Interviewer: The target is a CARD domain-containing protein from the sponge Amphimedon queenslandica: MSLSDPVNINRSPPTAPFPPTQNSTFRGDIAHKAMTECTGMIKDYGIDNIHFLVDKLLEHKIISERKKKEITDGYTRQTAGERMDELLHIISSSIKMDGEVFGIFIDILREEGTRVTNALAGKLMEKYKE

The starting design is a nanobody: QVQLQESGGGLVQAGGSLRLSCAASGRTSSLYGMGWFRQAPGKEREFVATIVGRYGNTYYTDSVKGRFTISRDNAKNTVYLQMNSLKPDDTAVYYCAAAEWVLSSASDLDNYDYWGQGTQVTVSS

Folding the sequences together gives this model.
């Protein structure tokens, strides 16, 4: 099946053509809880970095071009905090449906590789493992 | 561009079973998930089931849980809906849908990018 094959830059095949090790698979319910427990840190990061974050989420097909415009183009009268709340809701809902989205989010943070984003990725993983 | 073709619909007595198939063709390598919606006469199209992602996570509307099973055959780019214990209320046109994007909601029609023509399921008496 080609639904998760990386013809797009970020996705692989479906239903276990490579069965993951336990460390390579995220459970959506646990990952969603980890996201919820880190909401403040994620929001603080995202308010100052929302355009970069949205571009990376689009690149990984986690959000559509239409959703990117809705969050970033400002034809609505949302504050930066309200935009980030909407984005975080979308990401967290997607993670609850599919734990692999959590891994992609961690990868986005580590790809940026600053002290702040590495600390956030580490905290998210810490909360996931609790 | 992706084309979706449903098959397997028909007339069946209450309590019976049907298996729907949906074959995807075209640029299928970018698909994230596939699923089924249905529309009864005079009603809005409603979510039935979807299967998404690398590991094939599945989601169902409450009224079909325990009776319907969604599955897929990755080699054939095909998803199936096994429908058991059918009721007259299951009578509808069933539509296959496919998404290129990660879903934030299984039931939101706007998350699905491609649609089939539909196949009629009629459950009698």
């Amino acid at each position: 099946m080609s639904l998760s094959d990386p013809v797009n830059i970020n996705r692989s095949p479906p239903t276990a053509p490579f069965p993951p090790t336990q460390n390579s698979t995220f459970r959506g319910d646990i990952a969603h809880k980890a996201m919820t427990e880190c909401t403040g840190m994620i929001k603080d990061y995202g308010i100052d970095n929302i355009h970069f974050l949205v571009d990376k989420l689009l690149e990984h097909k986690i959000i559509s071009e239409r959703k990117k415009k809705e969050i970033t183009d400002g034809y609505t009268r949302q504050t930066a905090g309200e935009r980030m709340d909407e984005l975080l809701h979308i990401i967290s809902s997607s993670i609850k449906m599919d734990g692999e989205v959590f891994g992609i989010f961690i990868d986005i943070l580590r790809e940026e590789g600053t002290r702040v984003t590495n600390a956030l990725a580490g905290k998210l993983m810490e909360k996931y493992k609790e | 561009q992706v084309q979706l073709q449903e098959s397997g619909g028909g007339l069946v007595q209450a309590g019976g079973s049907l298996r729907l198939s949906c074959a995807a063709s075209g640029r299928t390598s970018s698909l994230y998930g596939m699923g089924w919606f249905r529309q009864a006469p005079g009603k809005e199209r409603e979510f039935v089931a979807t299967i998404v992602g690398r590991y094939g996570n599945t989601y169902y509307t409450d009224s079909v849980k325990g009776r319907f099973t969604i599955s897929r055959d990755n080699a054939k780019n095909t998803v199936y809906l096994q429908m058991n214990s059918l009721k007259p209320d299951d009578t509808a046109v069933y539509y296959c849908a496919a998404a290129e994007w990660v879903l934030s909601s299984a039931s939101d029609l706007d998350n699905y990018d491609y649609w089939g023509q539909g196949t009629q399921v009629t459950v009698s008496s």

How does it sit on the target?

Designer: Numbering each chain sequentially, the binder's CDR3 lays W101 against target L58, K61, I63 and S64. Binder V102 pairs backbones with target K61 and rests on I62 and V101, while binder L103 leans on target M97 and hydrogen-bonds through its backbone to S94. In CDR2, N57 and Y59 bond to the target M97 backbone, and R54 and Y55 meet target E100, R54 through a salt bridge. CDR1's Y32 reaches target R11 and D98. All structures and outcomes here are computed, not measured in an assay.

Interviewer: What does Y32G do in CDR1?

Designer: Predicted binding is weaker. The tyrosine lies against target R11 and D98 and hydrogen-bonds to D98. Glycine has no side chain to do either job, a likely cause, though the variant cannot be placed reliably. The starting sequence remains the working design.

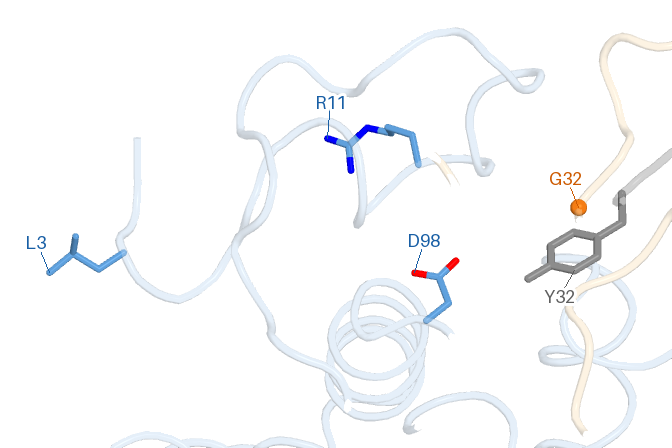
Y32G near target L3, R11 and D98, with the old side chain gray, the new one orange and target residues blue. Each close-up shows one of several predicted models, with close polar atoms joined by dashes; the text counts only contacts that most of the models share.

Interviewer: And G56A in CDR2?

Designer: Predicted binding is essentially unchanged, so glycine stays. It has no consistent partner, and in a shifted pose the alanine only grazes target T21, apparently too little to matter.

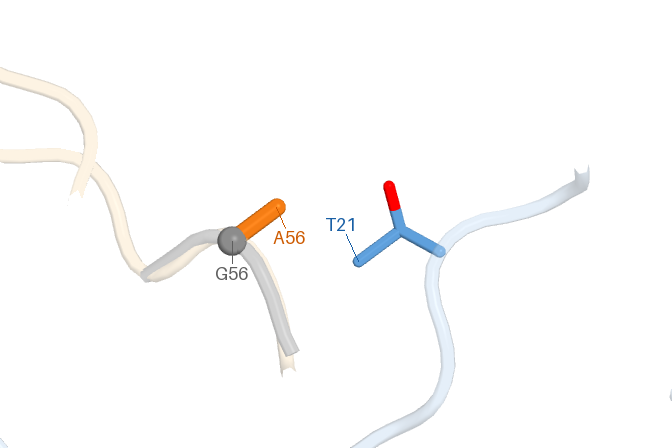
G56A beside target T21, with the old binder laid onto the new pose.

Interviewer: What about S29G in CDR1?

Designer: Computed binding stays about level. The binder repositions, but neither serine nor glycine engages the target consistently. The substitution is not kept.

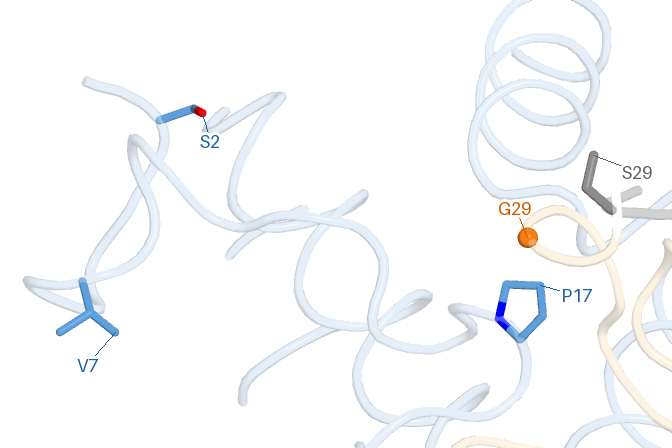
S29G with target S2, V7 and P17.

Interviewer: Suppose S30D and G33N in CDR1 come with Y59L in CDR2.

Designer: That variant is expected to be a weaker binder and is dropped. Beforehand, binder S30 brushes target R11 and K61, binder G33 has no regular partner, and Y59 both rests on target M97 and bonds to its backbone. Leucine lacks the hydroxyl for that bond, but with three substitutions and an uncertain pose, I cannot assign blame.

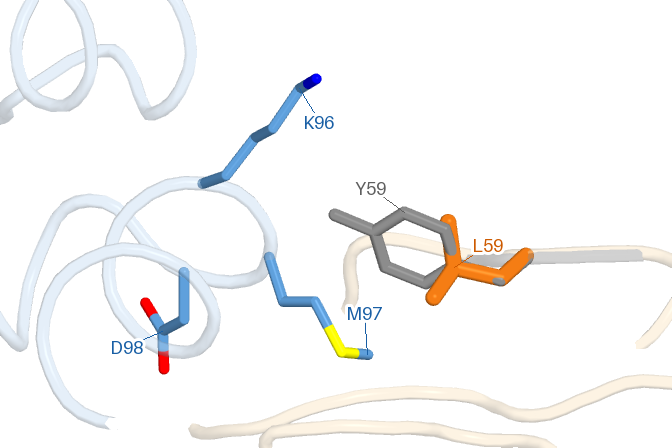
Y59L near target K96, M97 and D98, with the variant laid onto the earlier pose.

Interviewer: How about one substitution in each loop: Y32P, N57R and S104M?

Designer: Predicted binding is greatly reduced, and none is kept. Proline cannot supply Y32's bond to target D98, and arginine is much longer than the asparagine bonded to the target M97 backbone. Methionine adds bulk where serine skims target I90, S93, S94 and M97. Any could contribute, and there is no trustworthy pose to consult.

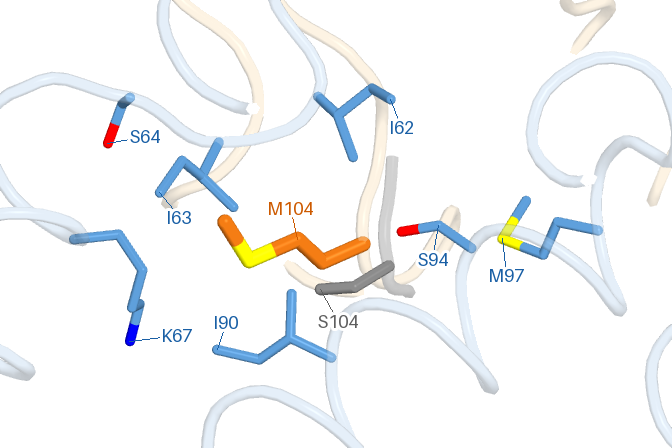
S104M laid onto the earlier pose, among target I62, I63, S64, K67, I90, S94 and M97.

Interviewer: What happens with L103I in CDR3?

Designer: Predicted binding is much stronger, and this becomes the working design. Both residues lie against target M97 and bond through their backbone to target S94, so the contacts do not explain the gain. Isoleucine branches closer to the backbone, which might steady the loop or fit better as the pose shifts.

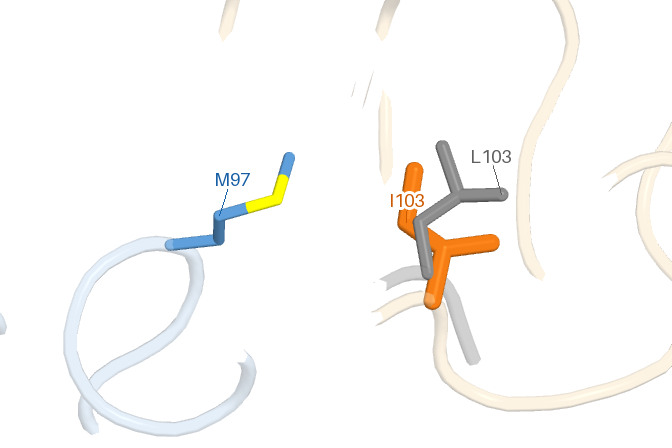
L103I against target M97.

Interviewer: On that background, what do Y59R and S104N do?

Designer: Computed binding goes down, so both are discarded. R59 preserves the contacts with target M97 and adds a bond to the K96 backbone, while binder N104 rests on target I90 as serine now does. In the shifted pose, binder Y32 and A106 gain packing on target D98 and M97 respectively, and binder N57 switches its bond from M97 to D98. However, binder R54 loses its salt bridge with target E100, which may outweigh the additions.

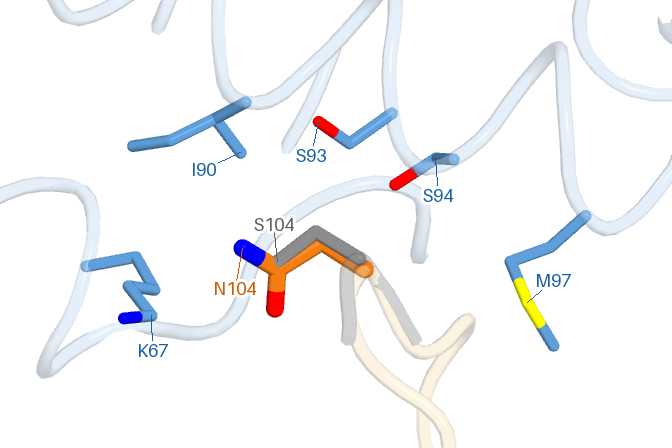
S104N with target K67, I90, S93, S94 and M97.

Interviewer: And G53Y in CDR2?

Designer: It is predicted to diminish binding sharply. The glycine just reaches target D98, and with tyrosine no dependable pose emerges. The loop may need glycine's small size or backbone freedom, and the working design retains it.

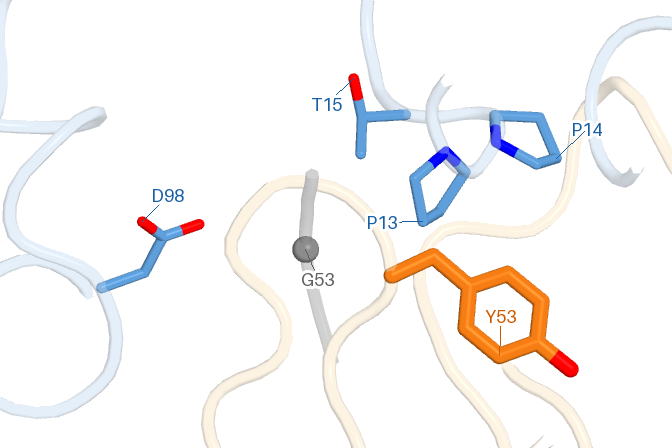
G53Y laid onto the earlier pose, near target P13, P14, T15 and D98.

Interviewer: What comes of Y55R in CDR2 with W101H and D110E in CDR3?

Designer: Predicted binding is improved, and all three carry forward. Position 55 trades packing on target E100 for a hydrogen bond to the target F26 backbone, a job suited to arginine's long, donor-rich side chain. H101 retains target K61 and S64 but gives up L58 and I63. Position 110 loses its backbone bond to target R66 and approaches the like-charged target E70, which looks unfavorable. The pose also moves, bringing binder V102 against target S94. No single substitution can take the credit.

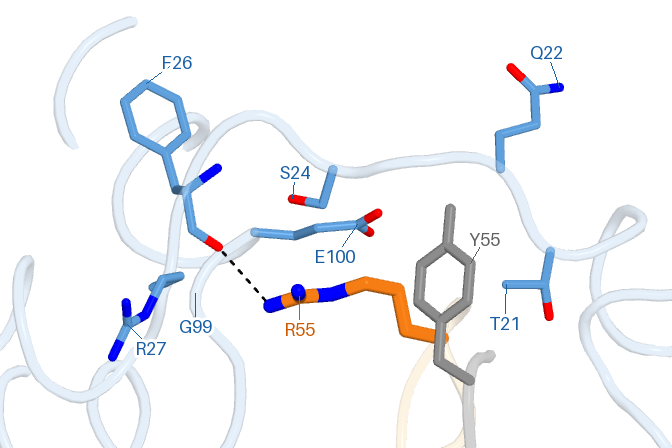
Y55R with target T21, Q22, S24, F26, R27, G99 and E100.

Interviewer: How do G33A in CDR1 and V52I in CDR2 fare?

Designer: Computed binding goes up, and both join the working design. Valine only skims target M97, whereas isoleucine, one carbon larger, settles against that greasy side chain in an adjusted pose. Position 33 loses its faint touch on target F18. Better hydrophobic packing is a plausible reason, though the two substitutions are not separated.

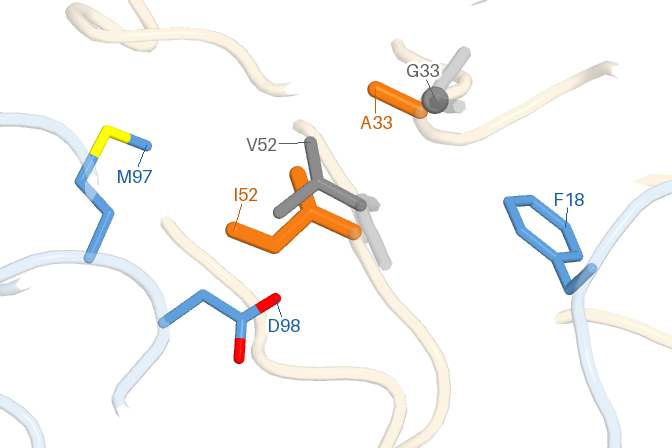
V52I and G33A with target F18, M97 and D98.

Interviewer: What about I52N together with S104H?

Designer: This is expected to be a far weaker binder, so neither stays. Polar N52 only brushes target M97 and D98, giving up isoleucine's packing. H104 spreads from target I90 onto S93 and S94, but the binder moves and its I103 loses the backbone bond to S94. Either loss could matter.

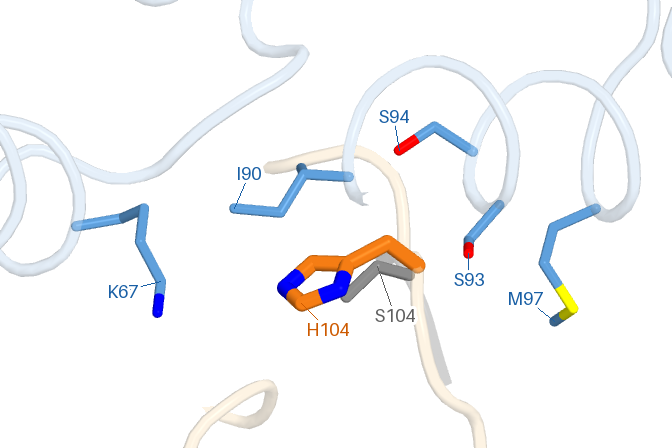
S104H beside target K67, I90, S93, S94 and M97.

Interviewer: And Y59L by itself?

Designer: Predicted binding is reduced, and tyrosine remains. Its ring lies on target M97 while its hydroxyl bonds to that residue's backbone. Leucine, in a shifted pose, hardly reaches M97. This suggests that hydrophobicity alone is not enough here.

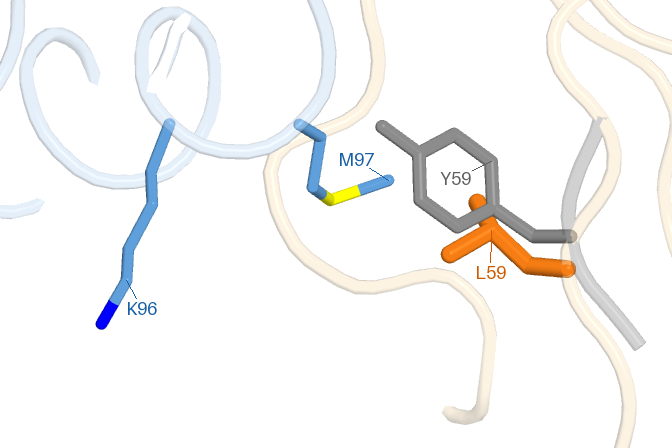
Y59L with target K96 and M97.

Interviewer: What follows from R27K in CDR1 plus G53R?

Designer: Computed binding goes down steeply, and the pair is rejected. Position 27 has no stable partner either way, and R53 loses glycine's light touch on target D98. The binder shifts, losing the packing of I52 on target M97 and R54 on target E100, along with I103's bond to target S94. Given G53Y, I suspect the loss of glycine, though this variant does not isolate it.

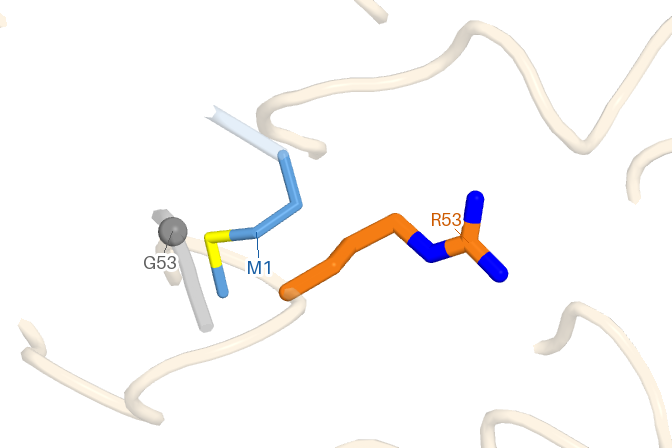
G53R with target M1, the old binder laid onto the new pose.

Interviewer: What does E110W do in CDR3?

Designer: Predicted binding is about the same, so glutamate stays. In the current working design, E110 has the backbone bond to target R66, and tryptophan keeps it despite a change in pose. A main-chain contact plausibly tolerates very different side chains.

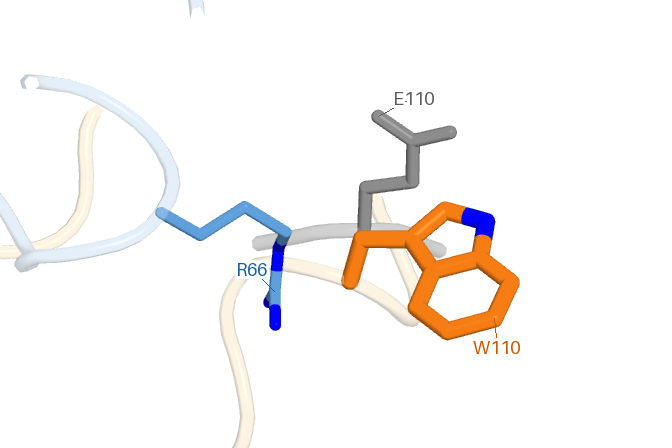
E110W beside target R66.

Interviewer: How about Y32K with I103V?

Designer: Together they are predicted to diminish binding greatly, and neither is adopted. Lysine abandons the bond to target D98 and lies against target K61, another positive residue. The smaller valine only grazes target S94 and M97, without isoleucine's bond or packing. As the pose moves, binder S104 leaves target I90. A new bond from Y59 to the target K96 backbone and H101 packing on target I63 evidently do not compensate.

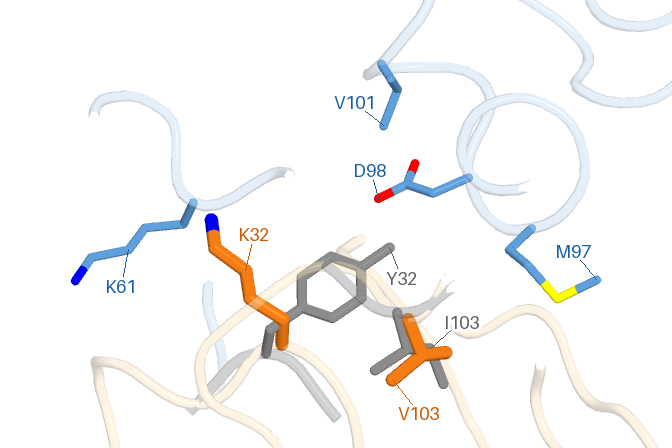
Y32K and I103V with target K61, M97, D98 and V101.

Interviewer: And I51Y in CDR2?

Designer: Predicted binding is weaker, so isoleucine stays. Neither residue holds a contact with the target, leaving no direct explanation. The larger ring might disturb how the loop is supported, and the pose does change.

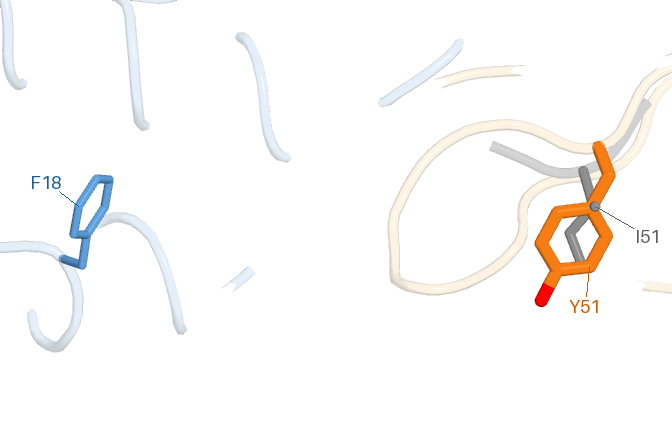
I51Y with target F18.

Interviewer: Which design comes out best overall?

Designer: The one carrying G33A, V52I, Y55R, W101H, L103I and D110E: QVQLQESGGGLVQAGGSLRLSCAASGRTSSLYAMGWFRQAPGKEREFVATIIGRRGNTYYTDSVKGRFTISRDNAKNTVYLQMNSLKPDDTAVYYCAAAEHVISSASDLENYDYWGQGTQVTVSS

Its predicted binding is much stronger than the starting design's, and its interface is modelled with confidence.

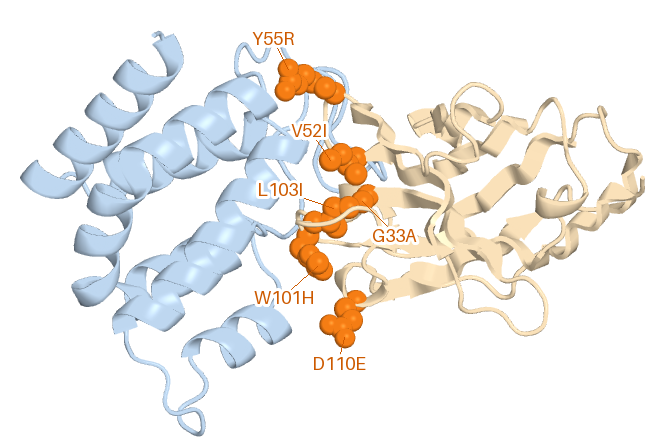
The whole final complex, with the target pale blue, the binder pale orange and side chains that differ from the start as orange spheres.

Interviewer: So what does this target want from a binder?

Designer: The predictions favor hydrophobic packing around target M97, combined with hydrogen bonds to its backbone. Binder I52, Y59 and I103 provide the packing, and N57 and Y59 the bonds. The clearest evidence is for isoleucine over leucine at 103 and tyrosine over leucine at 59, while support for I52 comes only from paired substitutions. The predictions also favor keeping CDR3's backbone bonds, from V102 to target K61 and from I103 to target S94.

Around that center, the favored design has polar partners: Y32 for target D98, a positive R54 for target E100, and R55 for the target F26 backbone. Binder H101 and S104 rest on target S64 and I90. Binder M34, R72 and N74 meet target F18, and N77 meets target P17, though no variant probes those contacts.

The predictions argue against bulky replacements for binder G53, tyrosine at 51, and removing the tyrosine at 32. Shorter residues at 52 and 103 also fare poorly, albeit in combinations, while positions 29, 56 and 110 tolerate the substitutions seen. Be wary of new contacts that come at the expense of the bond to target S94 or the salt bridge with target E100.